# Side-chain variation in a minibinder against a Lysinibacillus AsnC family regulator

The surface covered by the binder on its target, an AsnC family transcriptional regulator from Lysinibacillus, spanned a helix, neighbouring strands and loops, and combined a hydrophobic patch with an acidic edge. The 70-residue minibinder lay across it with two helices. Every structure and binding outcome described here was computed, not measured.

Target sequence: MDFINEMILKELKEDSRISMSELGRRVHLSAPAVRERIRQLEEQNVIKRYTLDINKKALGYPIDAIVEATIKNNRYADFKEHLKVYTNIDFCYRISGESCFLLKGHFQSFPDVEQFIDALQPYAHTKTNFIFSDICEDV

Starting binder: PNPAEKPRLRYRIREMRRWLREMRADYRENLADIAANGMTPDKAEEKANIELVIRLMREHIAELERELAQ

The predicted pose of the binder on its target:
């Protein structure tokens, strides 16, 4: 990936609503040339998607939790299928070591946290930690 | 309250109290850092989030305890 594309990505990370004219001024290209470079980055799946960073607390979800799940009795496929019913899972990664999955969820209340954890018990032993802040949000 | 539910309620209260103890330890660390290094907008936000979660945990424990006592 060349230096111009690196600069374009950096600017888009800081402000994805930046105009093509302003982005072009910053990287010393015309707006059409910037648009073509962005199109190629999208086609090559270097830019995977555009999304929003939503303040879930403002929407009534004050509880963020990390859950480590250690799968019971080879229930891996069942666990993955079970997770599909949830709309409040922010990510779920298959990880190395003794734990098989690491997930993050957002919740409205502790009864909801309890219900979520209870529903995982047939599939996994879980360990839950609560998130206070994202110290890398600015990077 | 169904007597068969009391073991479940006791278990939930125990788990919630464990989480609360961990959150209080985290709160003490946050307060100590603020005392040593000063308040910043980021530290104020972290403090407010910890306090909110502690309040919600305490409210839920109180609800479970009321249910257990019935």
């Amino acid at each position: 990936m060349d230096f111009i594309n690196e600069m374009i990505l950096k600017e888009l990370k800081e402000d994805s609503r930046i105009s093509m004219s302003e982005l072009g001024r910053r990287v010393h290209l015309s707006a059409p040339a910037v648009r073509e470079r962005i199109r190629q980055l999208e086609e090559q799946n270097v830019i995977k998607r555009y999304t929003l960073d939503i303040n879930k607390k403002a929407l009534g979800y004050p509880i963020d939790a990390i859950v480590e799940a250690t799968i019971k009795n080879n229930r891996y496929a069942d666990f993955k299928e079970h997770l599909k019913v949830y709309t409040n899972i922010d990510f779920c990664y298959r990880i190395s070591g003794e734990s098989c999955f690491l997930l993050k969820g957002h919740f409205q209340s502790f009864p909801d946290v309890e219900q979520f954890i209870d529903a995982l018990q047939p599939y996994a032993h879980t360990k839950t930690n609560f998130i206070f802040s994202d110290i890398c949000e600015d990077v | 309250p169904n007597p068969a539910e009391k073991p479940r309620l006791r278990y939930r209260i125990r788990e919630m109290r464990r989480w609360l103890r961990e959150m209080r330890a985290d709160y003490r660390e946050n307060l100590a850092d603020i005392a040593a290094n000063g308040m910043t907008p980021d530290k104020a936000e972290e403090k407010a989030n910890i306090e909110l979660v502690i309040r919600l945990m305490r409210e839920h424990i109180a609800e479970l305890e009321r249910e257990l006592a019935q």

Each round mutated the parent sequence, meaning the best design up to that point. Residues belong to the binder unless marked as the target's.

Round 1. E15→R replaced a first-helix glutamate that had no stable target contact. Against the parent sequence, the variant won by a wide margin on predicted affinity and was carried forward. R15 formed salt bridges with target E114 and D118, while R8 gained a bridge to target D118 and R12 switched from that aspartate to target E114. A positive charge probably suited this acidic edge, which would have repelled the glutamate.

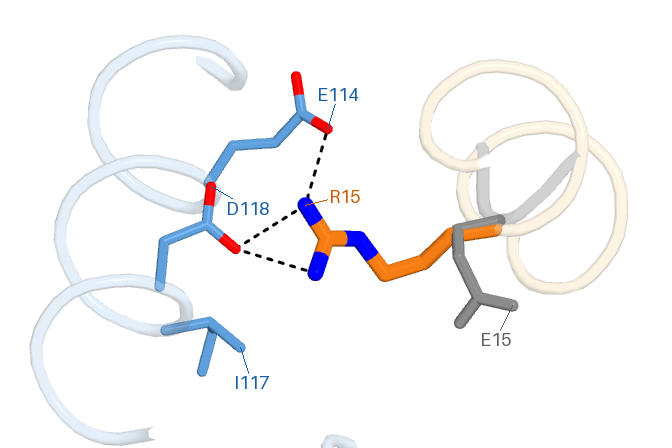
E15→R near target E114, I117 and D118, with the old side chain gray, the new one orange and target residues blue. Here and below, any dashes link polar atoms that lie close in one sampled model; the text counts only contacts that most of the models share.

Round 2. R8→F/D42→E altered an arginine paired with target D118 and an aspartate without a steady partner. The net result was essentially unchanged predicted binding, and the parent sequence was kept. F8 only grazed target D118, and E42 rested against target I135. The lost bridge may have been dispensable, although the mutations could have offset each other.

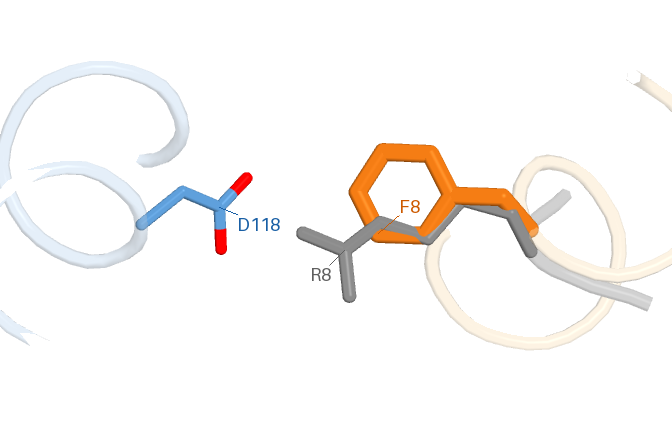
R8→F beside target D118.

Round 3. L56→V shortened a second-helix leucine that lay against target P62, I63 and F110. The computed change in binding was a decrease. V56 reached only target F110, and W19 lost contact with target T128, suggesting that valine was too short to fill this hydrophobic site.

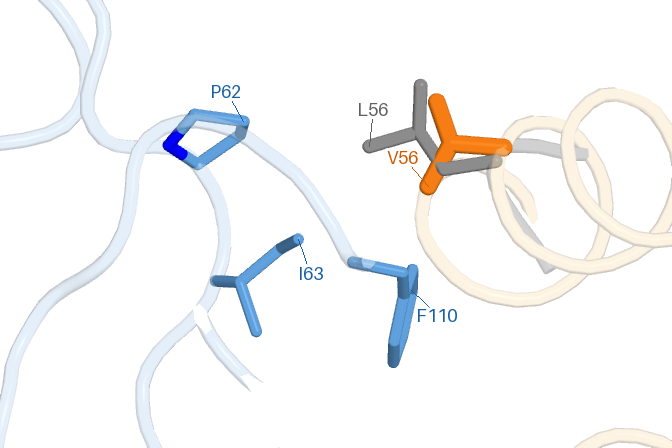
L56→V with target P62, I63 and F110.

Round 4. H60→M replaced a histidine that touched target F110 and P111 and hydrogen-bonded to target E114. The variant lost heavily to the parent sequence on predicted affinity. M60 retained only target P111, and several first-helix contacts shifted. Methionine presumably could not reproduce the combination of a flat packing surface and a polar bond.

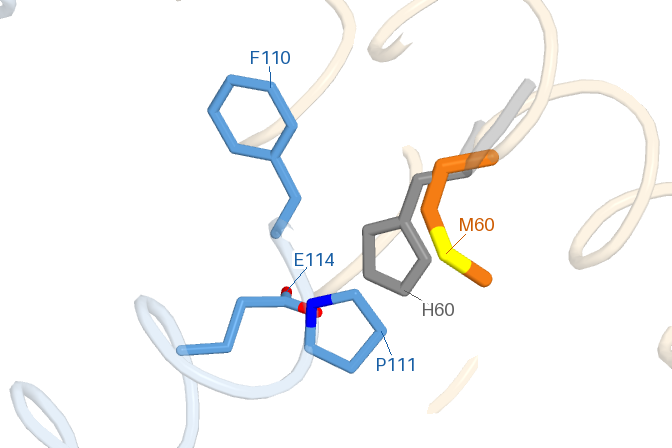
H60→M with target F110, P111 and E114.

Round 5. M23→S trimmed a first-helix methionine that rested on target F132. The outcome was improved predicted binding, and the variant became the parent sequence. S23 scarcely reached that ring, but V53 now met it and E45 met target S133, while W19 lost target F110. The smaller residue may have let the second helix settle closer, since serine's own contacts did not explain the gain.

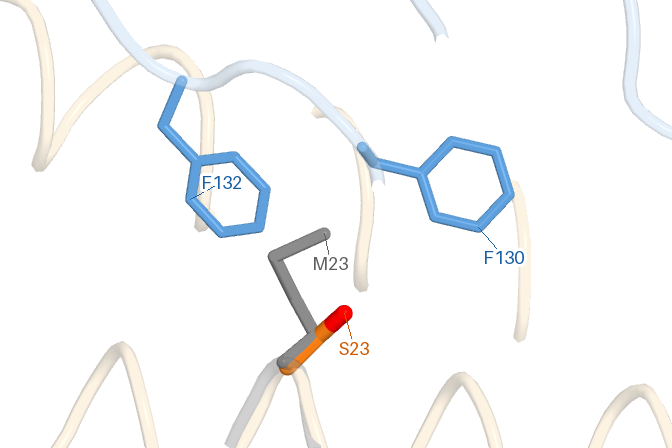
M23→S near target F130 and F132.

Round 6. R15→E/I50→N reversed the charge facing target E114 and D118 and made a polar residue of an isoleucine lying on target F132. Computed binding showed a large decrease. E15 had no lasting contact and R8 lost its bridge to target D118, whereas N50 still touched target F132. The charge reversal was a likely cause, given round 1, but the share due to N50 was not isolated.

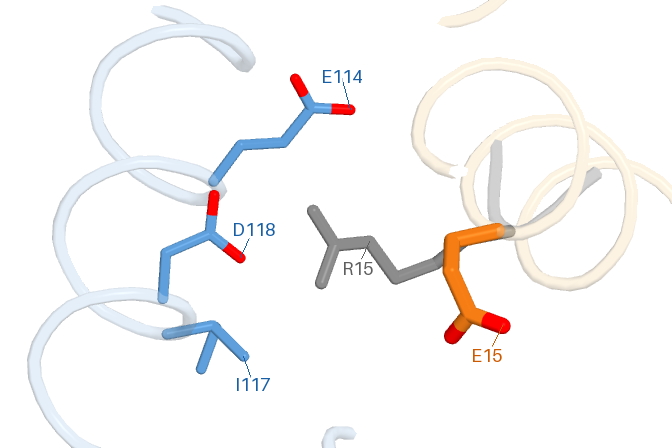
R15→E near target E114, I117 and D118.

Round 7. R8→M exchanged the arginine bridging to target D118 for an uncharged side chain. The variant roughly tied with the parent sequence on predicted affinity and was not retained. M8 made no persistent target contact, and W19 regained target F110. As in round 2, this bridge appeared to add little, perhaps because R15 already engaged the same aspartate.

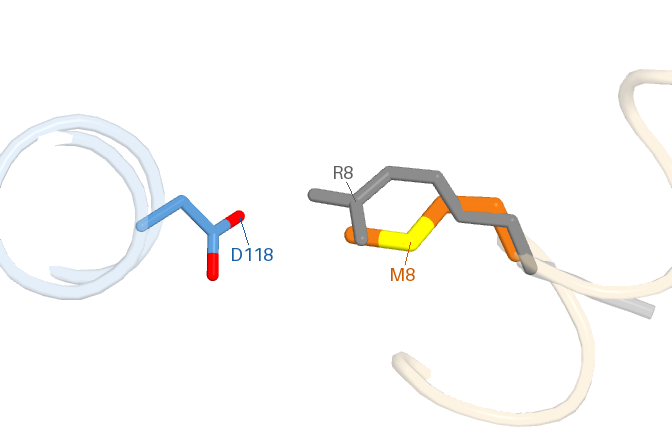
R8→M beside target D118.

Round 8. L56→Y put an aromatic ring in place of the leucine contacting target P62, I63 and F110. The result was much poorer predicted binding. Y56 touched target F110 and P111 but lost target P62 and I63. Its bulk and hydroxyl group probably kept it from sitting where leucine had.

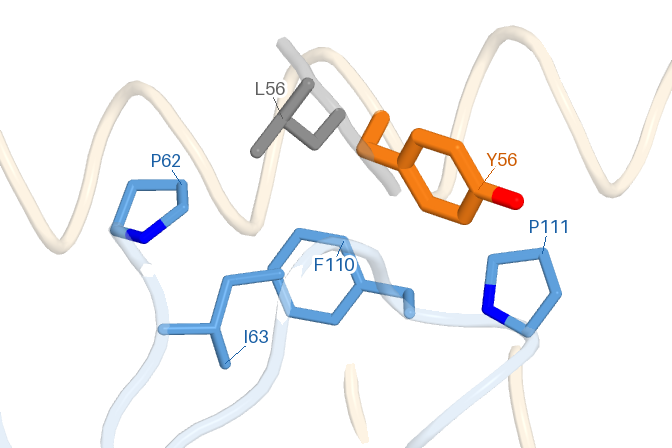
L56→Y with target P62, I63, F110 and P111.

Round 9. E46→W enlarged a second-helix residue that only brushed target F132 and S133. The computed change in binding was negligible, so the parent sequence stood. W46 packed against both residues, but D26 lost its contact with target F132. The added packing may simply have traded one contact for another.

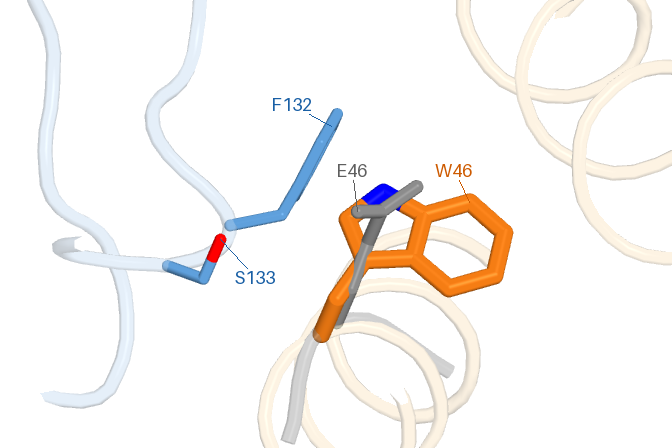
E46→W beside target F132 and S133.

Round 10. V53→E introduced a charge at a valine that contacted target F110 and F132. In predicted affinity, the variant fell far behind the parent sequence. E53 kept target F132 but lost target F110. Burying a carboxylate among aromatic rings probably carried a large desolvation cost.

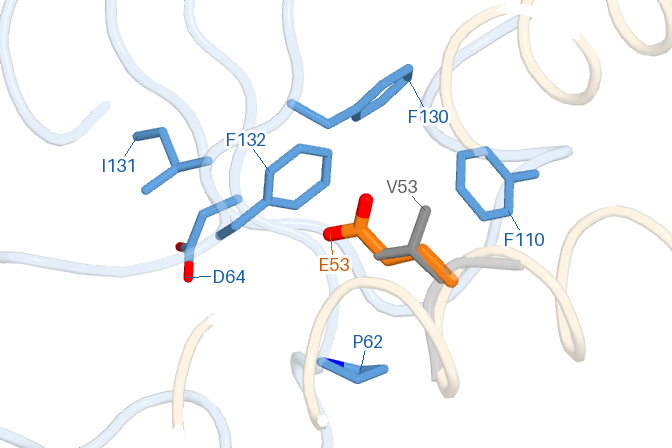
V53→E among target P62, D64, F110, F130, I131 and F132.

Round 11. R12→Y/E46→S replaced an arginine salt-bridged to target E114 and the glutamate skimming target F132 and S133. Together the mutations gave poorer predicted binding. Y12 lay against target E114 and D118, hydrogen-bonding to the latter, and S46 hydrogen-bonded to target S133. These neutral bonds may not have made up for the lost charge pair, though neither mutation was tested alone.

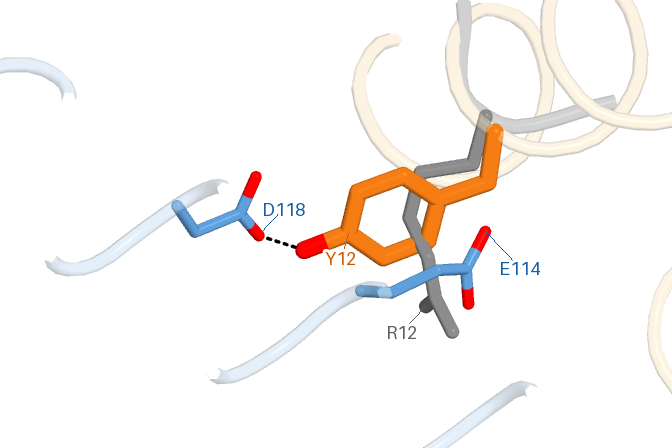
R12→Y beside target E114 and D118.

Round 12. R12→V/S23→D changed the same arginine paired with target E114, along with the serine at the edge of target F132. Computed binding decreased sharply. V12 and D23 touched those respective residues, but neither position 12 nor R15 now bridged to target E114. Weaker charge pairing and an acid beside an aromatic ring were both plausible causes.

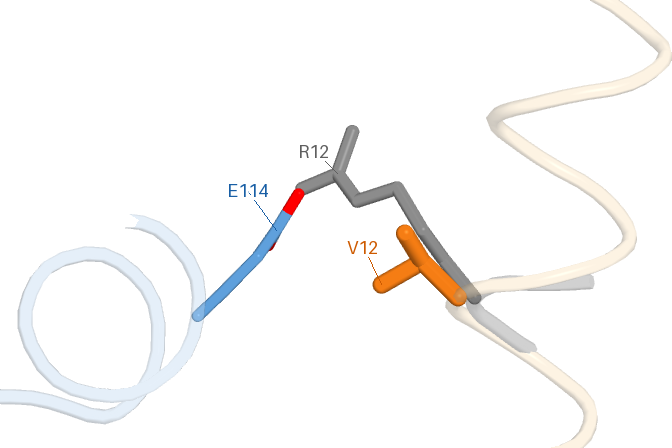
R12→V beside target E114.

Round 13. R17→K was a conservative exchange at a first-helix position with no regular target contact. The variant was about level on predicted affinity, and the parent sequence remained. K17 likewise found no partner, as expected of a position outside the interface.

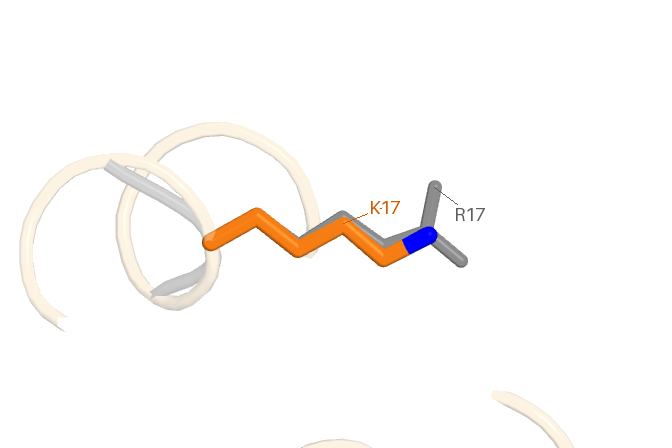
R17→K, with no target residue near enough to be drawn.

Round 14. V53→K/H60→N replaced the valine on target F110 and F132 and the histidine engaging target F110, P111 and E114. The overall effect was weaker predicted binding. K53 lay along target F110, F130 and F132 and hydrogen-bonded to the backbone of target P62, while N60 kept only target P111 and W19 lost target V113 and T128. Losing the histidine may have outweighed the lysine's new contacts, in line with round 4, but the two effects could not be separated.

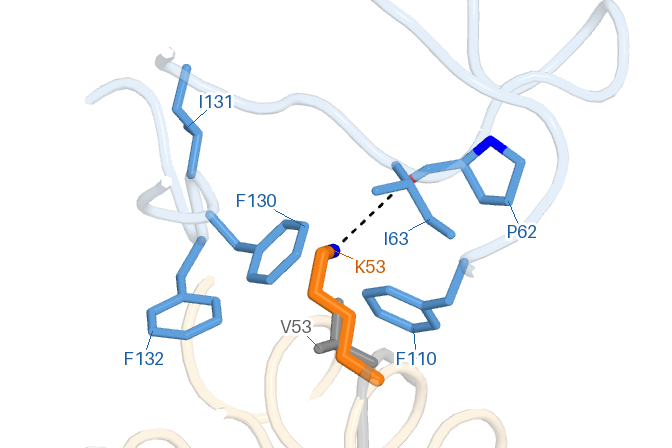
V53→K among target P62, I63, F110, F130, I131 and F132.

Round 15. E46→D/L56→F shortened the glutamate near target F132 and S133 and enlarged the leucine on target P62, I63 and F110. The modelled change in binding was a decrease. D46 hydrogen-bonded to target S133 and F56 kept the leucine's partners, so the contacts did not account for the loss. An imperfect fit of the ring would agree with round 8, although D46 may also have contributed.

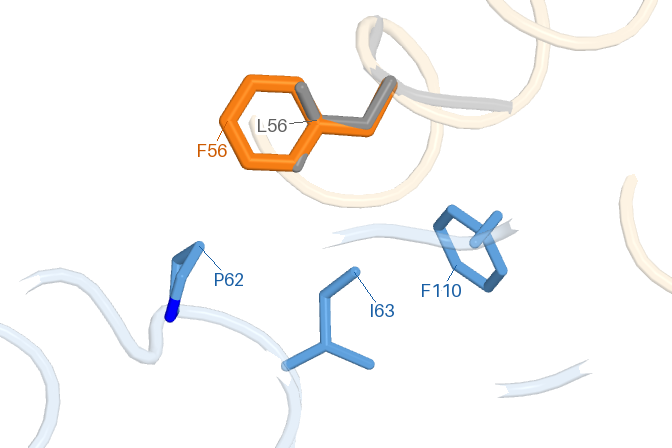
L56→F with target P62, I63 and F110.

Round 16. D42→A/E45→R replaced two second-helix acids, the first grazing target S133 and I135 and the second resting on target S133. The variant beat the parent sequence on predicted affinity and was adopted. Neither new residue held a steady contact, but W19 gained target F110 and I117, and E46 settled against target S133. Reduced repulsion from target D134 and D138 was one possible explanation, with neither mutation creditable alone.

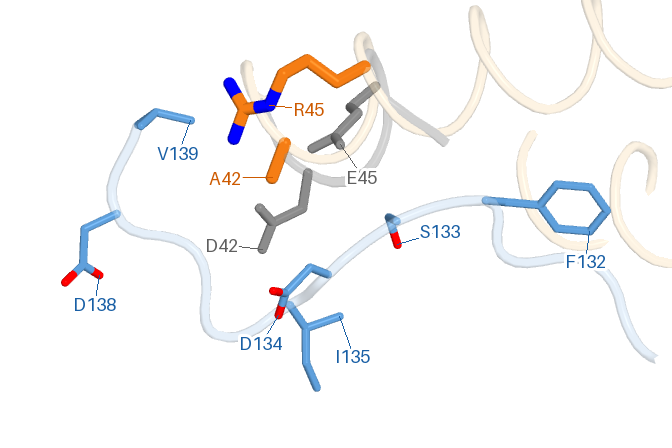
D42→A/E45→R near target F132, S133, D134, I135, D138 and V139.

The best design overall was E15→R/M23→S/D42→A/E45→R. Its predicted binding was far better than that of the starting design, and its interface was modelled with confidence.

Final binder: PNPAEKPRLRYRIRRMRRWLRESRADYRENLADIAANGMTPAKAREKANIELVIRLMREHIAELERELAQ

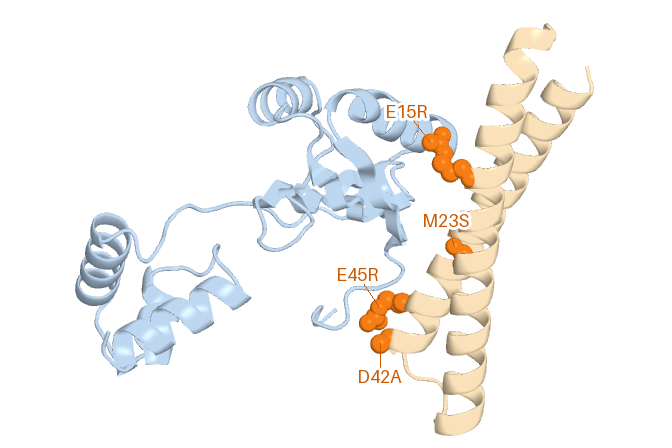
The whole final complex, with the target pale blue, the binder pale orange and side chains differing from the start as orange spheres.

Against this target, the predictions favored a hydrophobic core flanked by positive charge. M16, W19, I50, L52, V53, L56 and M57 covered the patch around target P62, F110, F130 and F132, although several of these were never varied. Leucine was preferred at position 56 over smaller or aromatic residues, valine over glutamate at 53, and small serine over methionine at 23. Position 60 did best with histidine, which supplied both packing and a hydrogen bond.

Opposite target E114 and D118, the predictions favored arginine at position 15 and, less certainly, at 12, while positions 8 and 17 tolerated the replacements tried and 46 accepted tryptophan. They argued chiefly against acidic residues facing the target's acidic edge or buried among its aromatic rings, and possibly against those at positions 42 and 45.